# Tuning a nanobody against serine acetyltransferase

The target is serine acetyltransferase, possibly just one domain of it: MDIPTSTRIDGNPIVHHPVGLVISDNAHIENNVQLRQNTTIGVRRSGGPAPRLREGADIGANVVILGGVTVGERATIGAGSVVLIDIPPGAIAVGNPARIVRKDQ

The starting binder is a 116-residue nanobody: QVQLVESGGGLVQPGGRLRLSCAASGFTSRILLMQWYRQSPGTERELVAAIDDDGDYIDYGDSVKGRFTISRDNAKTTVYLEMNSLKPEDTATYYCSAITLYGQYWGRGTQVTVSS

The site combines target strand residues (I92, V94 and the stretch from R99 to R102) with loops that carry R36, D58 to A61 and T76 to A79. The nanobody's CDR1 rests on hydrophobic side chains, CDR2 faces the arginine-bearing strand, and CDR3 lies against the loops. Residues are numbered sequentially along each chain, not by an antibody scheme.

All structures and binding effects here are computed, not measured. Each trial makes one mutation in the template, meaning the best design so far, and is compared with it.

## Trial 1: T100I

T100I, in CDR3, is predicted to be harmful. Threonine and isoleucine make the same backbone hydrogen bond with target A79, and binder D52 even gains a salt bridge to target R102. The contacts do not explain the setback, and T100 stays.

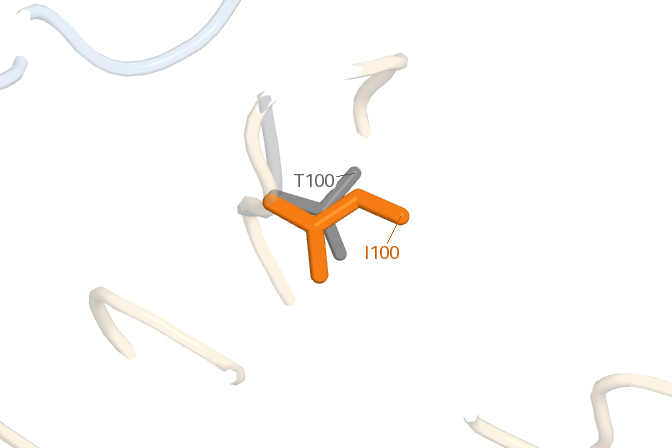
The binder's T100I mutation, with the old side chain gray and the new one orange; target residues, blue in these close-ups, are too distant to appear here. In every panel, a dashed line is a polar contact in that particular model; some don't hold up in repeat predictions, and the text doesn't count them.

## Trial 2: T100L

With T100L, predicted binding is about the same. Leucine also preserves the backbone bond to target A79. Since that bond needs no particular side chain, a swap can leave it intact while adding nothing. The template keeps threonine.

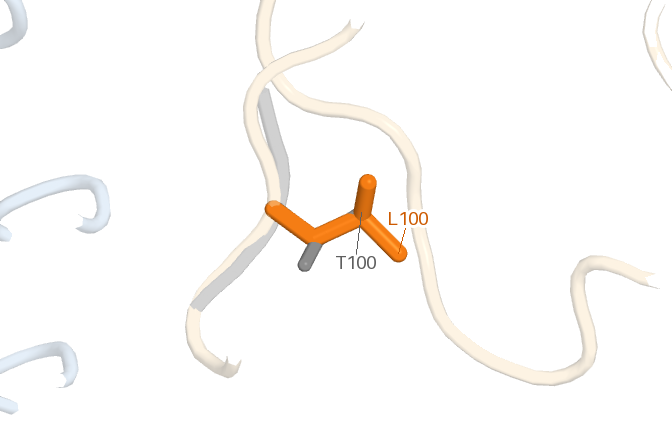
T100L in the binder, with no target residue near enough to be drawn.

## Trial 3: Y57R

The CDR2 mutation Y57R gives a poorer predicted binder. Tyrosine packs against target V101. Arginine retains that contact and adds a hydrogen bond to the backbone of target I100, but it also brings a positive charge near target R99. Repulsion and the loss of the ring may outweigh the new bond, and Y57 remains.

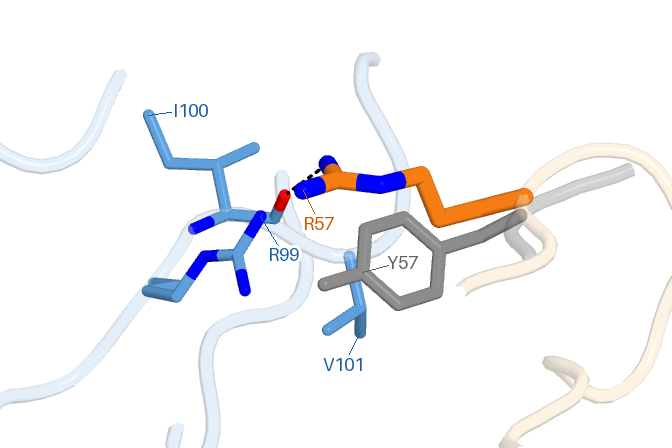
Binder mutation Y57R beside target R99, I100 and V101.

## Trial 4: D52E

D52E is predicted to be harmless, though no improvement. In CDR2, the aspartate only grazes target V101 and R102, whereas the longer glutamate packs against both. Meanwhile, binder D53 loses its salt bridge to R102, so the gain and loss may cancel. The mutation is not kept.

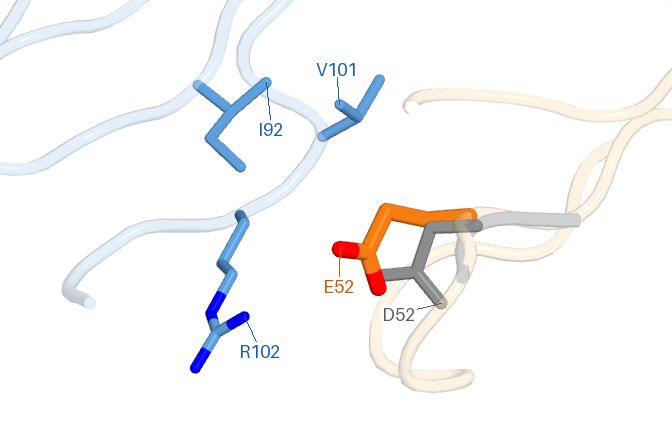
Binder mutation D52E with target I92, V101 and R102.

## Trial 5: D59E

The modelled interface improves with D59E. Both acids form a salt bridge from CDR2 to target R99, but glutamate reaches one methylene farther. Elsewhere, binder D52 gains a salt bridge to target R102, and binder Y57 gains a hydrogen bond to R99. The extra reach may let CDR2 settle more comfortably along the strand. E59 enters the template.

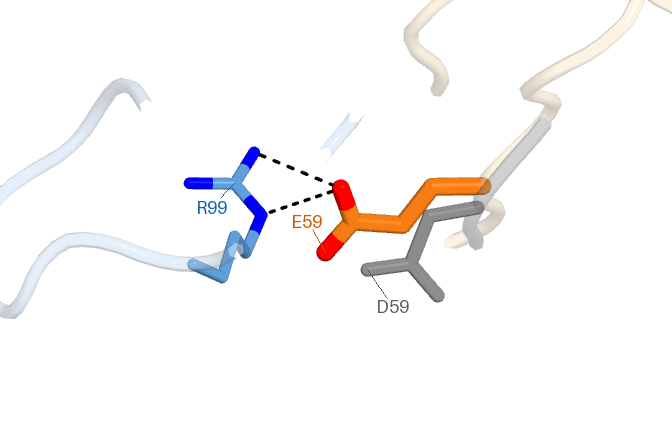
Binder mutation D59E next to target R99.

## Trial 6: G103D

G103D, in CDR3, is predicted to strengthen binding. Glycine has only a glancing contact with target A79, and aspartate merely brushes A79 and N62. The hydrogen bond from binder Y57 to target R99 disappears, so direct contacts do not account for the gain. Aspartate might restrain the loop or suit the generally positive site. D103 is carried forward alongside E59.

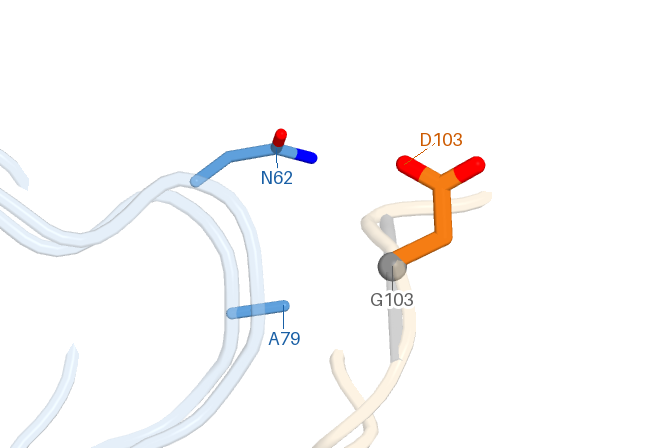
Binder mutation G103D near target N62 and A79.

## Trial 7: D52W

Predicted binding is far weaker with D52W. The template's aspartate forms a salt bridge with target R102, while the tryptophan variant yields no reliable pose from which to read contacts. A plausible inference is that this large, rigid ring system cannot fit where a flexible glutamate could. The mutation is discarded.

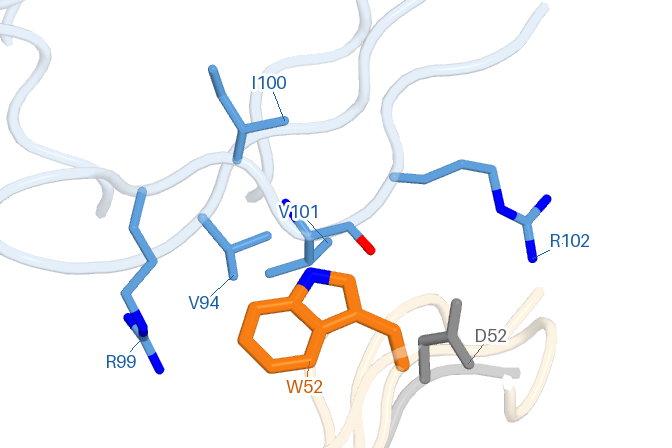
The binder's D52W variant laid onto the earlier design's pose, with target V94, R99, I100, V101 and R102.

## Trial 8: D103I

D103I is predicted to weaken binding. Aspartate lightly touches target N62 and A79, and isoleucine only skims A79. Such faint contacts explain little, but a hydrophobic side chain with almost nothing to pack against may suit this edge of the interface less well than an acid. D103 is retained.

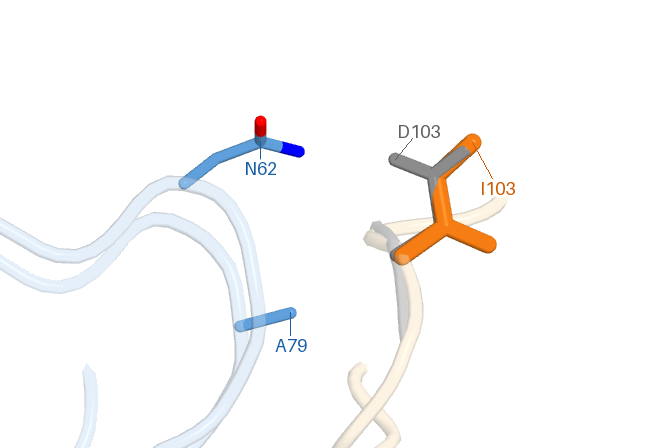
Binder mutation D103I near target N62 and A79.

## Trial 9: D52G

D52G makes a better predicted binder. Glycine gives up the salt bridge to target R102 and hardly reaches target V101, and binder L32 loses a contact with target V94.

Lost contacts do not explain a gain, but the series at position 52 suggests limited room: glutamate is tolerated, tryptophan fares far worse and glycine helps. Removing an acid next to binder D53 and D54 may also ease repulsion within CDR2. G52 joins E59 and D103 in the template.

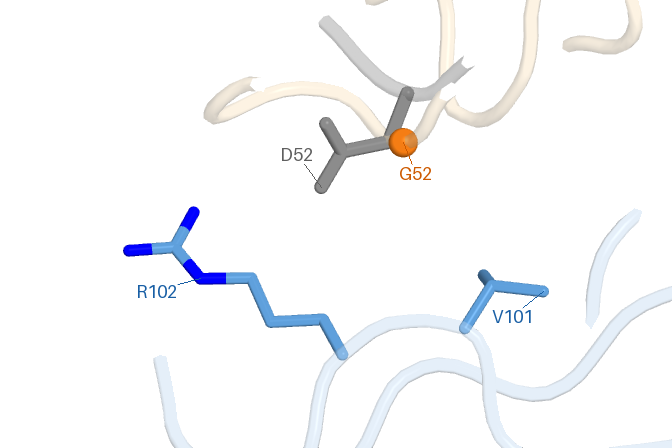
Binder mutation D52G with target V101 and R102.

## Trial 10: Y102D

Y102D leaves predicted binding essentially unchanged. The CDR3 tyrosine packs against target R36, and aspartate replaces that packing with a salt bridge to the same residue. Charged groups pay a price for shedding water, which may be why the new pairing brings no net benefit. The template keeps Y102.

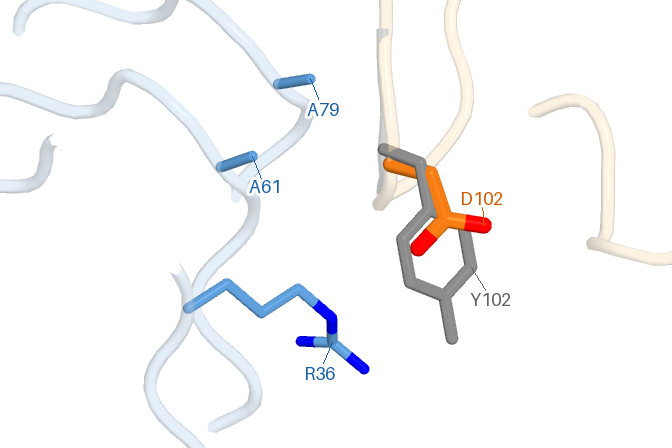
Binder mutation Y102D with target R36, A61 and A79.

## Trial 11: Y57G

The modelled interface deteriorates with Y57G. In the current template, tyrosine packs against both target I100 and V101. Glycine instead makes backbone hydrogen bonds to target R99 and V101, and binder E59 gains packing against R99. These apparently fail to replace the ring's cover of the hydrophobic surface, so Y57 stays.

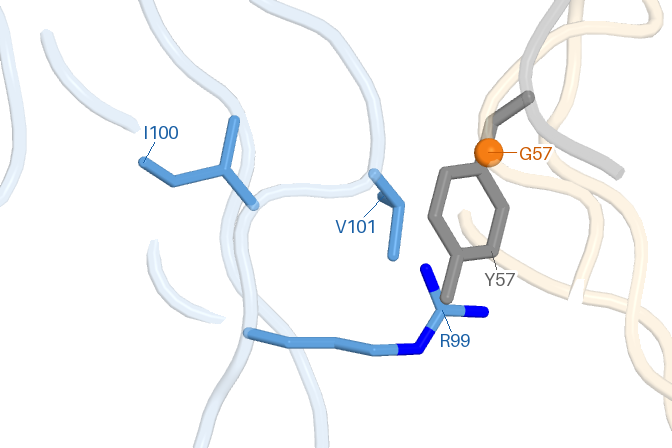
Binder mutation Y57G beside target R99, I100 and V101.

## Trial 12: L33F

L33F, in CDR1, is predicted to be harmless but brings no gain. Phenylalanine packs against target V94 and V101, just as leucine does. The valines seem to leave room for a ring without rewarding its extra size. Leucine remains in the template.

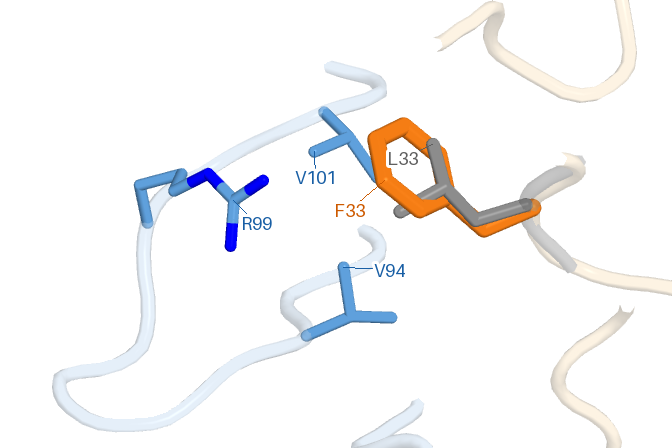
Binder mutation L33F with target V94, R99 and V101.

## Trial 13: L32Y

L32Y gives a much poorer predicted binder. Both side chains pack against target T76 and I92, but the variant loses a hydrogen bond between binder R30 and target Q105. Tyrosine may be too bulky here and nudge CDR1 out of place, although the contacts alone hardly account for so large a drop. L32 is kept.

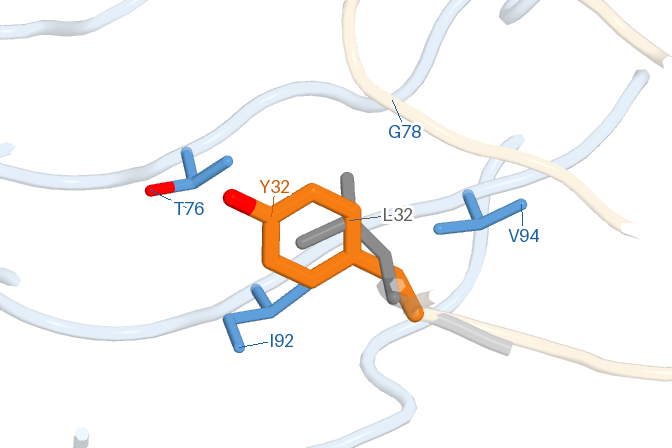
Binder mutation L32Y among target T76, G78, I92 and V94.

## Trial 14: L33Y

Predicted binding holds steady with L33Y. Like leucine and phenylalanine, tyrosine lies against target V94 and V101, and its hydroxyl finds no hydrogen-bonding partner on the target. Position 33 appears more accommodating than its neighbour at 32, but the template is unchanged.

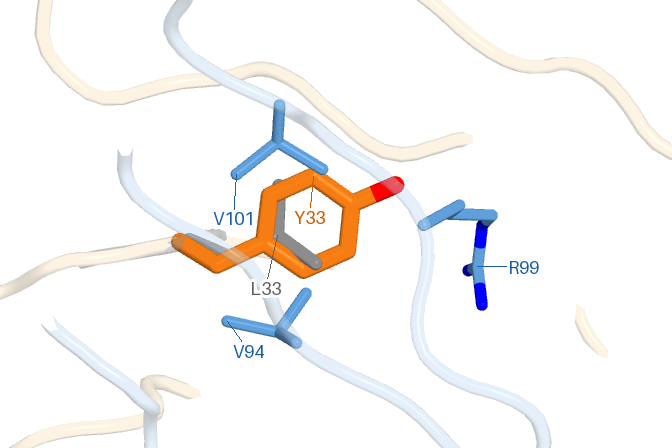
Binder mutation L33Y with target V94, R99 and V101.

## Trial 15: Y57K

Y57K is predicted to be very harmful. Lysine keeps the packing against target V101 but loses that against target I100, and new packing between binder E59 and target R99 does not compensate. All three replacements for Y57 remove the ring and fare worse, which points to aromatic packing as the common loss. A positive charge beside an arginine-rich strand may add to the cost. Tyrosine stays.

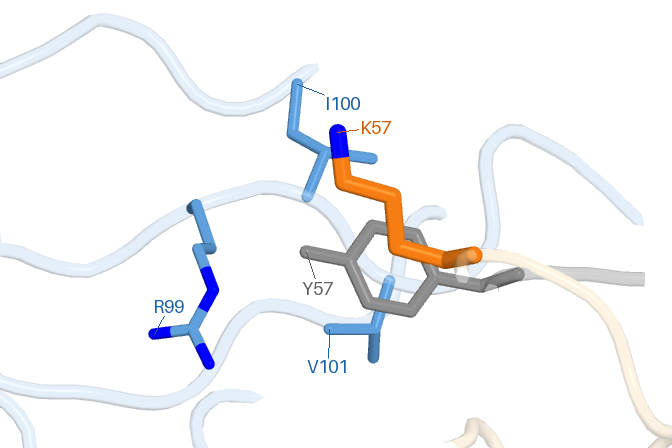
Binder mutation Y57K beside target R99, I100 and V101.

## Trial 16: Y102V

With Y102V, the modelled interface neither improves nor deteriorates. Valine gives up tyrosine's packing against target R36 and only brushes target A61 and A79. This suggests that the R36 contact contributes little from this position. Valine is not adopted.

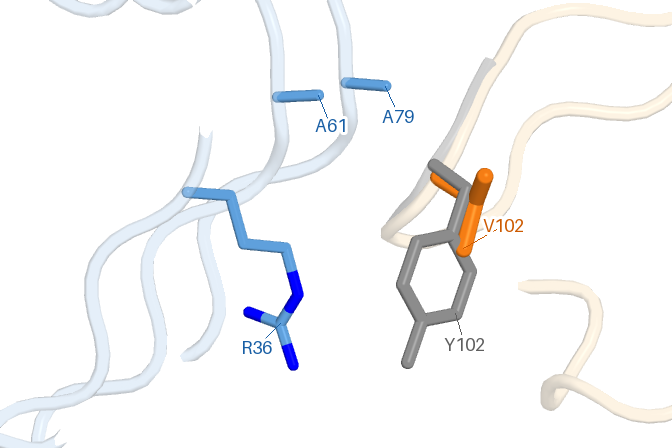
Binder mutation Y102V with target R36, A61 and A79.

## Trial 17: D54K

Predicted binding is weaker with D54K. The CDR2 aspartate packs against target R102 and forms a salt bridge with it. Lysine keeps the packing but sets one positive charge beside another. Turning attraction into repulsion is the likely cause, and D54 is retained.

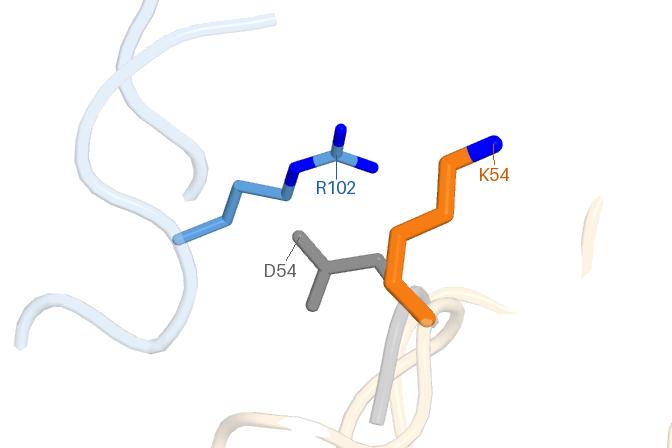
Binder mutation D54K next to target R102.

## Trial 18: Y102N

Y102N is predicted to be neutral. Asparagine trades the ring's packing against target R36 for faint contacts with R36, A61 and A79. Acidic, hydrophobic and uncharged polar replacements all perform about like tyrosine, so position 102 seems permissive. The template keeps Y102.

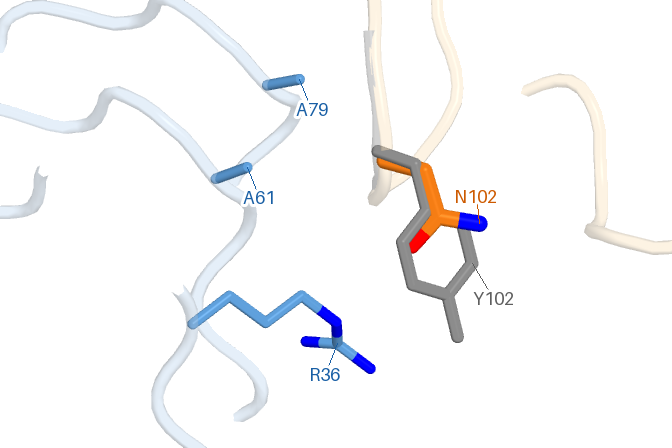
Binder mutation Y102N with target R36, A61 and A79.

## Trial 19: L101Y

L101Y, in CDR3, is predicted to weaken binding sharply. Leucine nestles among target R36, D58, G60 and T76 while its backbone bonds to target A61. Tyrosine keeps that bond and the other packing partners but loses G60. Because glycine has no side chain, it leaves a hollow that leucine may fill better than a long, flat ring can. L101 stays.

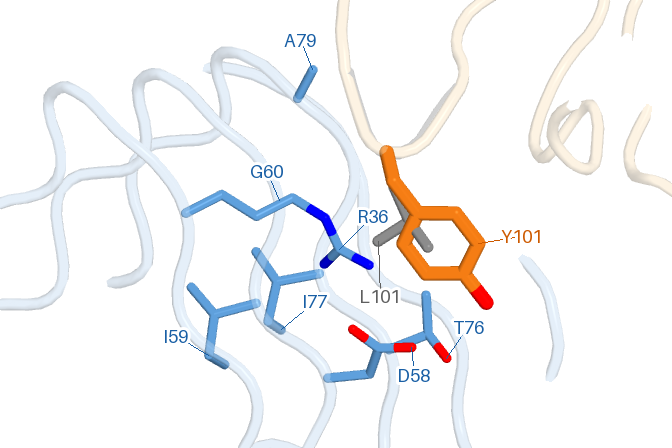
Binder mutation L101Y among target R36, D58, I59, G60, T76, I77 and A79.

## The resulting design

The best design comes from trial 9 and carries D52G, D59E and G103D: QVQLVESGGGLVQPGGRLRLSCAASGFTSRILLMQWYRQSPGTERELVAAIGDDGDYIEYGDSVKGRFTISRDNAKTTVYLEMNSLKPEDTATYYCSAITLYDQYWGRGTQVTVSS

It is a far better predicted binder than the starting nanobody, and its interface is modelled with confidence.

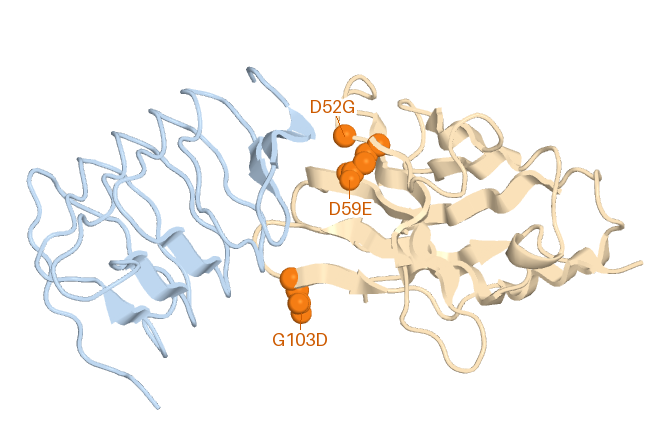
The whole final complex, with the target pale blue, the binder pale orange and the side chains that differ from the start as orange spheres.

## What this target wants from a binder

Along the target's strand, the predictions favor acids facing the arginines and a ring over the hydrophobic residues between them. Binder E59 pairs with target R99, binder D53 and D54 pair with target R102, and binder Y57 covers target I100 and V101. Glycine is the best residue tried at binder position 52, even though it forgoes a salt bridge.

Leucine is favored over tyrosine at binder position 32, against target T76 and I92, and at binder position 101, over target G60. Position 33 accepts leucine or an aromatic ring against target V94 and V101. Binder I99 packs against target G78 and V94, and binder R30 bonds to target Q105, though neither position was varied.

CDR3 is also held by backbone bonds from binder positions 100 and 101 to target A79 and A61. Position 100 accepts threonine or leucine, position 102 tolerates varied chemistry, and position 103 favors aspartate for reasons the contacts leave unclear.

In the binder, the predictions argue against positive charges at 54 and 57, removing the ring at 57, tryptophan at 52, tyrosine at 32 or 101, and isoleucine at 100 or 103.